Mutating a minibinder against a bacterial FHA domain-containing protein

Target, a bacterial FHA domain-containing protein: MTTMLTSALISLGIFSTFGGGLSLYRRFRRQSGARLPDGEPLVRQVRGASARVFVERDVLGGPKSMSINSTRADLSMSDARLVVSTHHGRVLELTRDQPGSVRCTGPRRLVIEGARQRADGPMSVRAELIVDDAERWAQEAAARLGARQIALAL

Starting binder, 94 residues: PSKKKLRKEILMILAIGAQFKIPFKEVIDALEKQLKKMKKKAGDDEELQKIYEDALKDLAEWRPKGDAAEVVMDAAEETGDPTLESFAVAALLA

Co-folded model of the target and the binder:
Amino acid sequence: MTTMLTSALISLGIFSTFGGGLSLYRRFRRQSGARLPDGEPLVRQVRGASARVFVERDVLGGPKSMSINSTRADLSMSDARLVVSTHHGRVLELTRDQPGSVRCTGPRRLVIEGARQRADGPMSVRAELIVDDAERWAQEAAARLGARQIALAL
Amino acid sequence: PSKKKLRKEILMILAIGAQFKIPFKEVIDALEKQLKKMKKKAGDDEELQKIYEDALKDLAEWRPKGDAAEVVMDAAEETGDPTLESFAVAALLA
Repeated sequence: MTTMLTSALISLGIFSTFGGGLSLYRRFRRQSGARLPDGEPLVRQVRGASARVFVERDVLGGPKSMSINSTRADLSMSDARLVVSTHHGRVLELTRDQPGSVRCTGPRRLVIEGARQRADGPMSVRAELIVDDAERWAQEAAARLGARQIALAL
Repeated sequence: PSKKKLRKEILMILAIGAQFKIPFKEVIDALEKQLKKMKKKAGDDEELQKIYEDALKDLAEWRPKGDAAEVVMDAAEETGDPTLESFAVAALLA
């Protein structure tokens, strides 16, 4: 399966202009990443919110950061999790076990932060979204997940 | 294909492979095999031969890094290409 998948990816990348295959990949990733588990009712959602995504990690040679400076994201919440998904897939998933931070920083500005562990060290993810009712999102994330309403100390 | 476009496509494939949890070595090996095939198929076309040879040199340089996120991140920093930066983020989050 891995070898066949690898061959398919290479065929799409090297032999094509990439337009159709890449577009399908991006749609798949966004839709897949926004999906909540079966039986987990959607409590609140916004689709296509303007977003920026920042990743920072501390690796050998010092901290490194990367960002998606302009994208669209779906924000989905249930009683069990808060999920941020872009065309590159799910970038954040906050749960009661790892509730992270959800902050309202303006009437339509929401900042969602979580930490992840990679083999090469800790990594932080921050999503900045333009959404209506940003304070309600922060309050509900705090109530349902225990998300902090202050910036994560990383 | 241009040298720049091919390099960018290879980098995107590395990042996508990481998202599908394909071991970095396997993606590099498959790319190397395919590029050698394309180079052989190019015959006497010196421009294509050069393009594919340069791509193979890139793969040789990247192979010891062992990590698609590192390769794509370095390329995004060198070029300033926001598409590569987005793929670097995707690979980091894989």

The site had two parts. Binder helices 1 and 2 lay against a largely hydrophobic stretch of the target that included Leu9, Ile10, Phe18 and Tyr25. Binder helices 4 and 5 covered the target's strand residues Val55, Met66 and Ile68, bordered by its Arg57, Lys64, His88 and Arg118. All structures and outcomes here were computed rather than measured, and real binding may differ.

Each step added mutations to the baseline, the best design up to that point.

The first step, E9R + A90G, left predicted binding about the same. Binder Glu9 had rested on target Phe18, whereas arginine hydrogen-bonded to the backbone of target Ser16. Losing the methyl group of binder Ala90 loosened its contact with target His88, while binder Gln19 and Ser86 gained hydrogen bonds to that histidine. Gains and losses may have cancelled, and the baseline stayed.

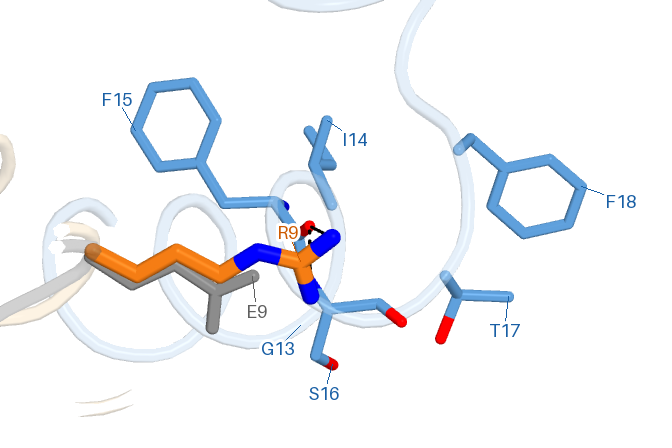
E9R near target Ser16 and Phe18, with the old side chain gray, the new one orange and target residues blue. Dashes in these pictures mark polar contacts in a single prediction; the description keeps to bonds found in a majority of the models.

I13V + F87V was expected to hurt badly and was dropped. Binder Ile13 had packed against target Ile10, Gly13 and Ile14, and binder Phe87 against target His88. Valine shortened both side chains, possibly leaving gaps, but the model could not place this binder reliably.

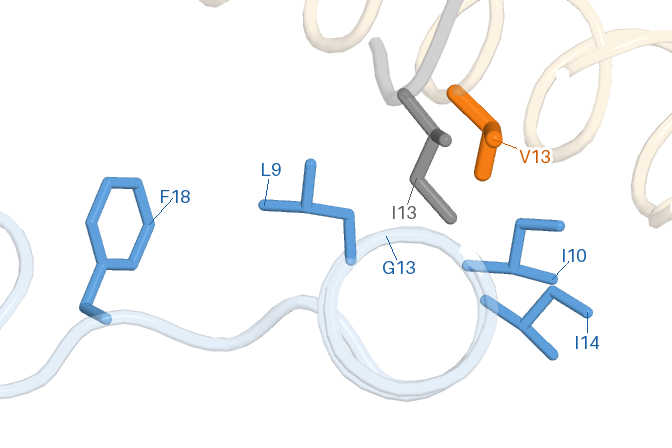
I13V beside target Ile10, Gly13 and Ile14.

L31W + A76I gave a much poorer predicted binder and was also discarded. Binder Leu31 had sat on target Ile10, while binder Ala76 only grazed target Met66. Either larger side chain might have caused crowding, though no dependable complex emerged to show it.

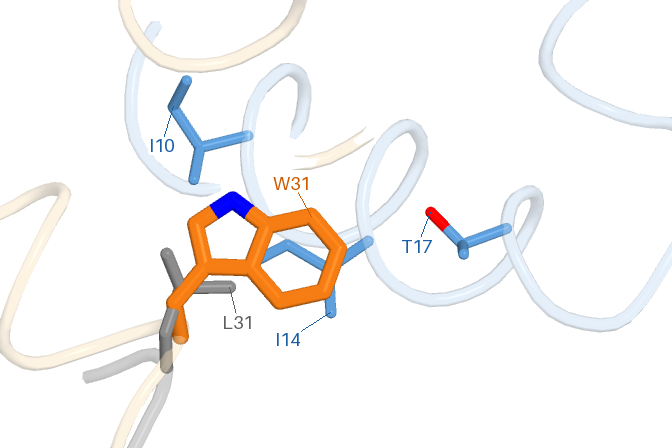
L31W with target Ile10, Ile14 and Thr17.

With F20Y + D67H, predicted binding fell sharply, so the baseline held. Tyrosine added a hydroxyl where binder Phe20 had met target Leu5 and Tyr25. Histidine removed the negative charge that paired binder Asp67 with target Arg118. Either could have been costly, and the binder's position became uncertain.

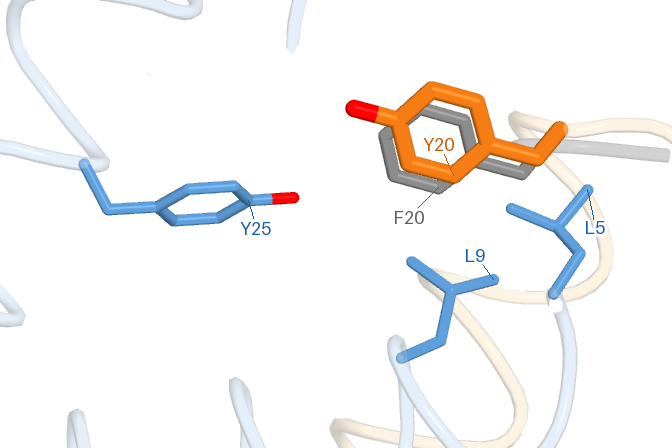
F20Y near target Leu5, Leu9 and Tyr25.

I16L + D67W was likewise expected to hurt greatly and was set aside, with no trustworthy binding mode. Leucine moved the branch point of binder Ile16, which had fitted against target Leu9 and Tyr25. Tryptophan could not replace the salt bridge to target Arg118, a possible cause shared with the previous step.

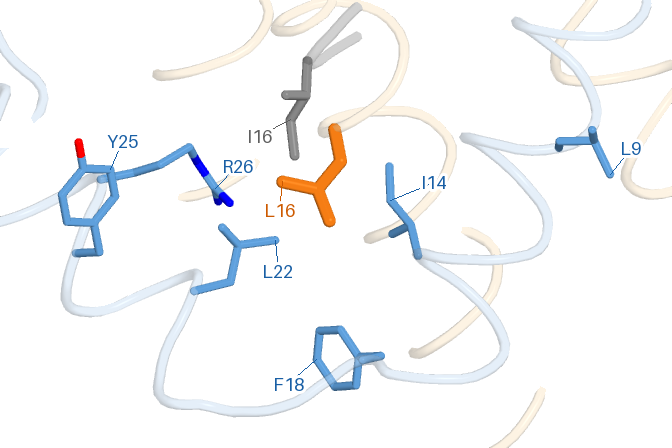
I16L among target Leu9, Phe18, Leu22 and Tyr25.

Next came I13L + F87V, a far poorer predicted binder that was not kept. Leucine preserved the size of binder Ile13 but changed its shape against target Gly13, and the model again found no convincing placement. Since F87V had recurred, losing the ring beside target His88 could explain both results without implicating position 13.

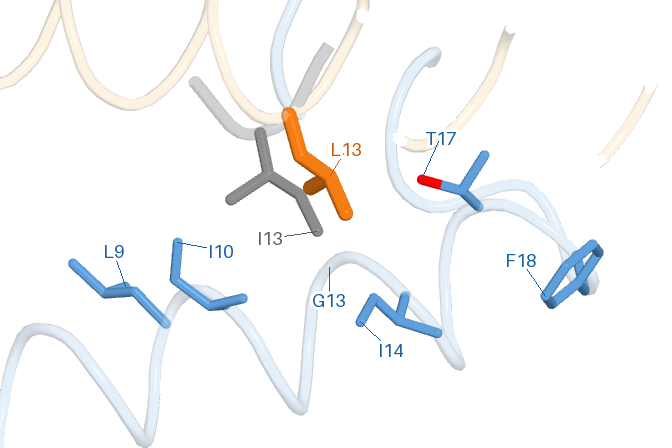
I13L facing target Ile10, Gly13 and Ile14.

F20Q + L92W was expected to hurt severely and went no further. Glutamine put a polar amide into the contact with target Leu5 and Tyr25. Tryptophan added bulk where binder Leu92 had lain against target Arg57 and Arg118. The modelled complex was too uncertain to separate these effects.

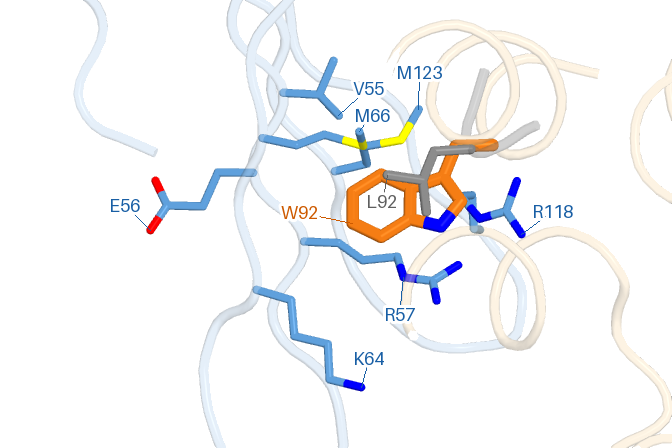
L92W near target Val55, Arg57 and Arg118.

M73F + A90L also made a much poorer predicted binder, leaving the baseline unchanged. Flexible binder Met73 had spanned target Arg57, Lys64 and Met66, and binder Ala90 had touched target His88. A rigid ring or a larger leucine may not have fitted, although no reliable structure confirmed this.

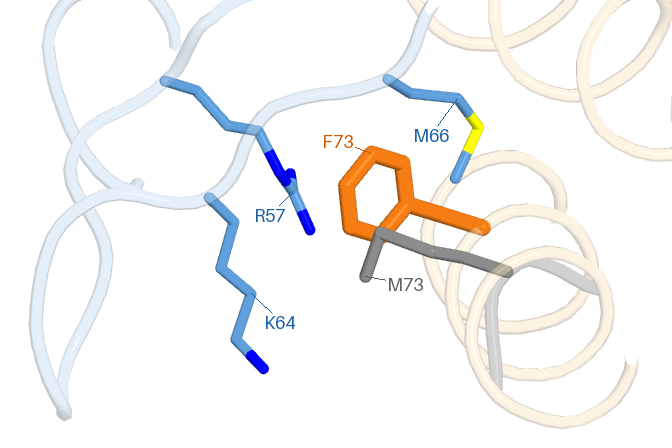
M73F beside target Arg57, Lys64 and Met66.

M73A + A90G was expected to help and became the baseline. Binder Ala73 retained contact only with target Met66, and binder Gly90 hardly reached target His88. Yet binder Gln19 and Ser86 gained hydrogen bonds to that histidine, and binder Leu93 reached target Met123, though binder Glu85 lost its packing against target Ser67. Smaller side chains may have let the helices settle closer. A90G had brought no net gain alongside E9R, which hinted at a role for M73A without isolating it.

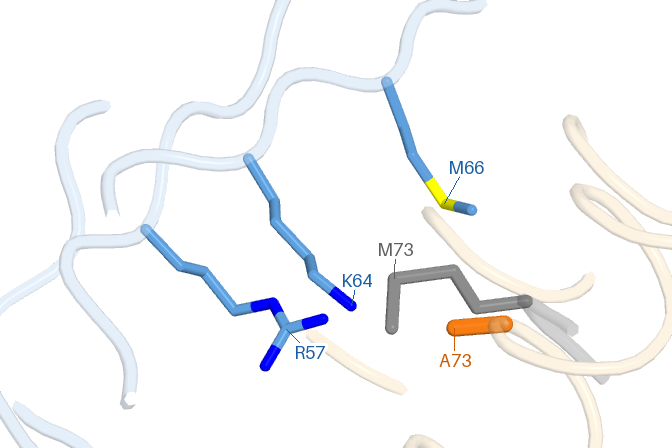
M73A beside target Arg57, Lys64 and Met66.

On this new baseline, F87A + A94D was expected to hurt substantially and was rejected. Binder Phe87 had packed against target Arg26 and His88, but alanine held no lasting contact. Binder Ala94 had skimmed target Arg116, whereas aspartate formed a backbone hydrogen bond with target Arg118. The binder shifted: its Gln19 lost the hydrogen bonds to target Tyr25 and His88, and its Asp67 switched from target Arg118 to Arg57. The phenyl ring may have been an anchor, consistent with both F87V results.

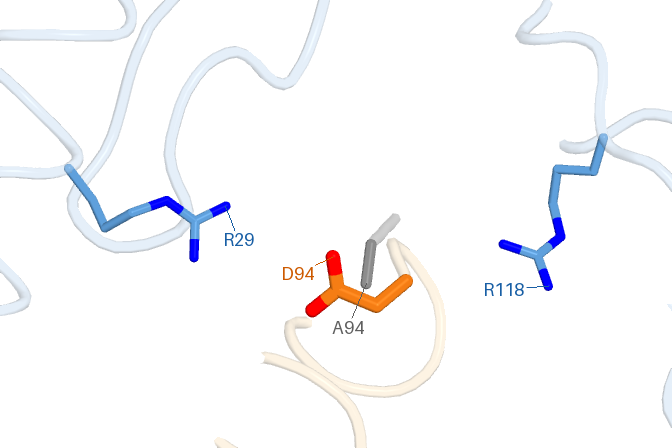
A94D near target Arg29 and Arg118.

E26A + A69W produced a far poorer predicted binder and was abandoned. Binder Glu26 had only brushed target Thr2, as binder Ala69 had target Arg118. Such light contacts did not explain why the placement became unreliable, though tryptophan may simply have needed too much room.

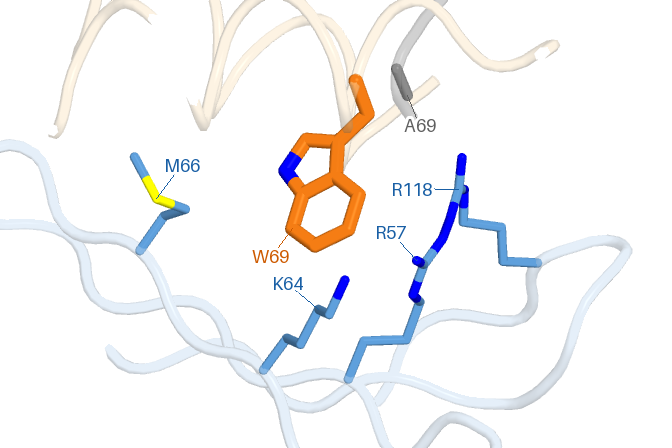
A69W among target Arg57, Lys64, Met66 and Arg118.

E9R + F20M gave a better predicted binder and was carried forward. Binder Glu9 had by then only skirted target Gly13 and Ile14, but the longer arginine hydrogen-bonded to the backbone of target Ile14. Binder Phe20 had leaned on target Tyr25, and methionine packed against target Leu5. Binder Glu26 also gained a hydrogen bond to target Thr6, and binder Gln34 a contact with target Phe15. Methionine may have suited this patch by being flexible without the polar groups of tyrosine or glutamine, but neither mutation could take sole credit.

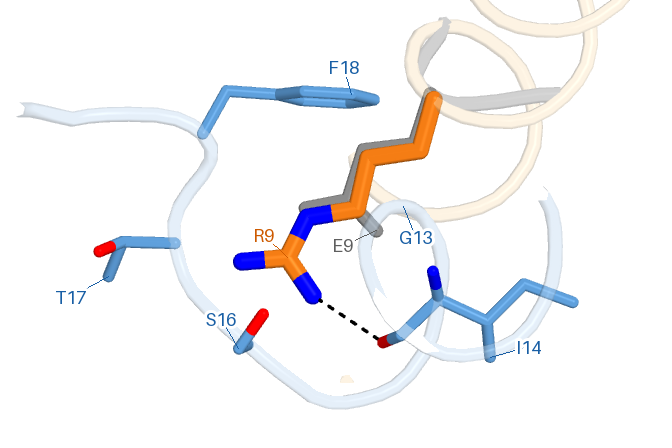
E9R near target Gly13, Ile14 and Ser16.

I13V + A88M was expected to hurt markedly and was not adopted. Valine trimmed binder Ile13 where it met target Leu9, Ile10 and Gly13, while methionine enlarged binder Ala88 against target Met66. A gap or a clash was plausible, but the model offered no firm arrangement.

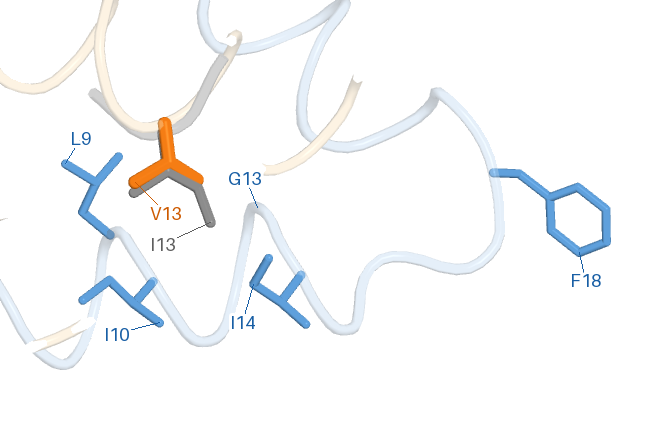
I13V beside target Leu9, Ile10 and Gly13.

Q19E + T83V was expected to help, and the baseline took on both mutations. Binder Glu19 hydrogen-bonded to target Tyr25 and His88 just as glutamine had, and binder position 83 made no persistent target contact before or after. The contacts therefore did not explain the gain. A negative charge may have suited the nearby target Arg26 and Arg29, or valine may have affected the binder's own fold.

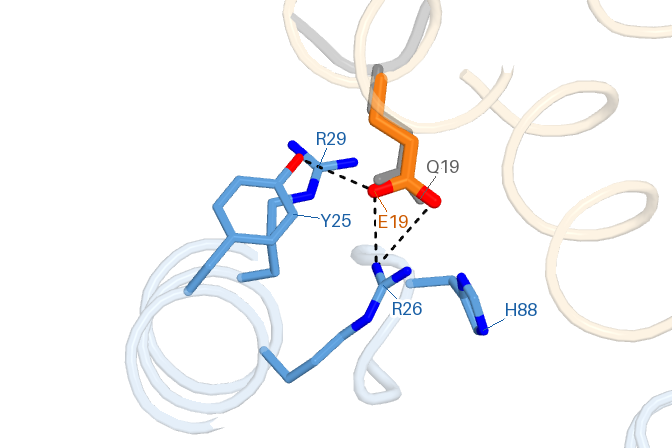
Q19E with target Tyr25, Arg26, Arg29 and His88.

Predicted binding dropped steeply with Q34E + A76I, which was discarded. Binder Gln34 had packed against target Ile10, Ile14 and Phe15, an oily setting likely to disfavor a charge. A76I again added bulk near target Met66, so it remained a suspect too. No credible complex was available to decide between them.

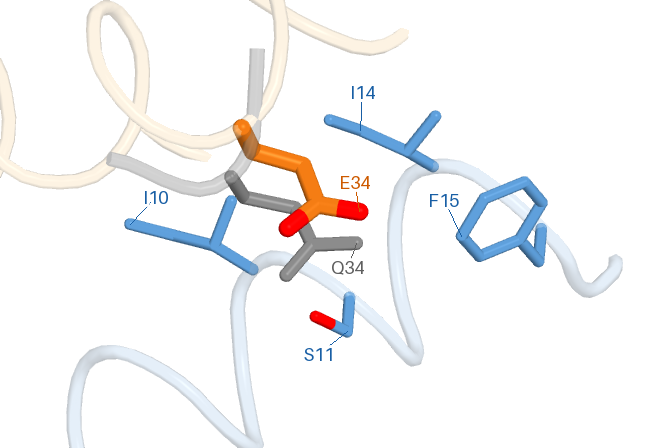
Q34E next to target Ile10, Ile14 and Phe15.

I16L + E85K yielded a much poorer predicted binder and was not retained. Binder Leu16 kept contact with target Leu9 and Phe18 but traded target Tyr25 for Leu22. Binder Lys85 still touched target Met66 but lacked glutamate's hydrogen bond to the backbone of target Ser67. Binder Glu77 lost its salt bridge to target Lys64, and binder Phe87 its contact with target His88. New hydrogen bonds from binder Arg9 apparently did not compensate. Leucine's shape, or lysine's charge on this basic face, may have been responsible.

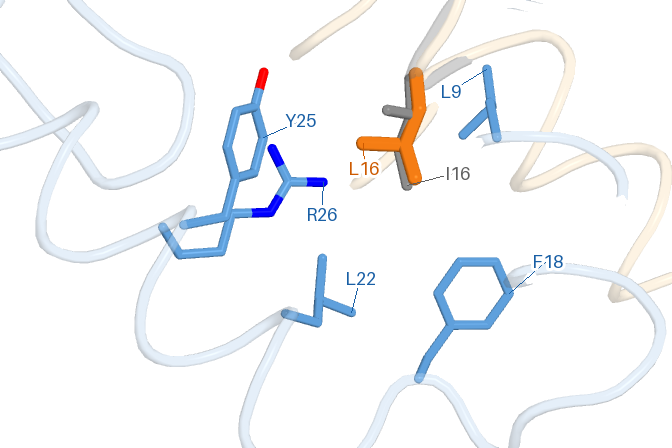
I16L among target Leu9, Phe18, Leu22 and Tyr25.

S86T + L92Q was expected to hurt considerably, and the baseline stood. Threonine added a branch where binder Ser86 had met target Ile68. Glutamine made binder position 92 polar where leucine had packed against target Arg57, Arg118 and Met123. Either might have spoiled the fit, but the predicted placement was too doubtful to tell.

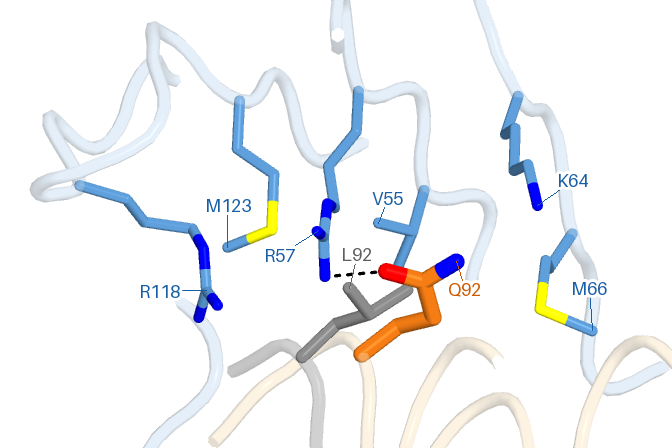
L92Q near target Arg57, Arg118 and Met123.

The best design carried E9R + Q19E + F20M + M73A + T83V + A90G. It was a far better predicted binder than the start, with a confidently modelled interface.

Final binder: PSKKKLRKRILMILAIGAEMKIPFKEVIDALEKQLKKMKKKAGDDEELQKIYEDALKDLAEWRPKGDAAEVVADAAEETGDPVLESFAVGALLA

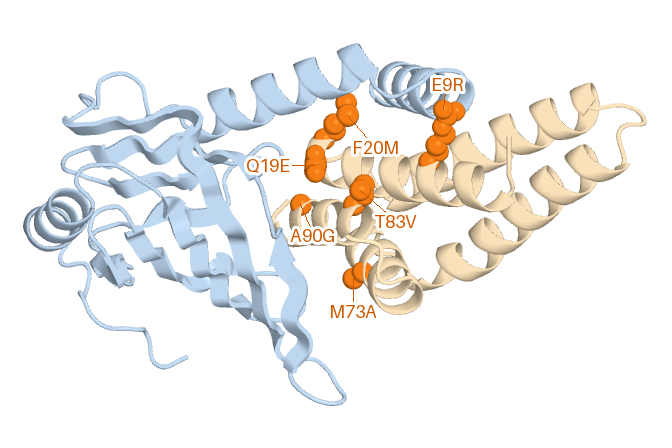
The final complex, with the target pale blue, the binder pale orange and side chains differing from the start as orange spheres.

Because mutations came in pairs, preferences at single positions remained inferences. Against the target's helical stretch, the predictions favored binder Ile13, Ile16, Met20 and Leu31 for hydrophobic packing, with a neutral Gln34. They also favored a long hydrogen-bond donor at binder position 9 and glutamate at 19, facing target Tyr25 and His88.

Against the target's strands, the predictions favored hydrophobic binder Val89, Leu92 and Leu93, with the ring of binder Phe87 on target His88. Acidic binder residues at 67, 70 and 77 paired with target Arg118, Arg57 and Lys64, and binder Glu85 bonded to the target backbone. Small side chains were preferred at binder positions 69, 73, 76, 86, 88 and 90. The changes to avoid, by these predictions, were adding bulk at those positions, reshaping the isoleucines, shrinking Phe87, replacing Leu92, and removing the negative charge at 67 or 85.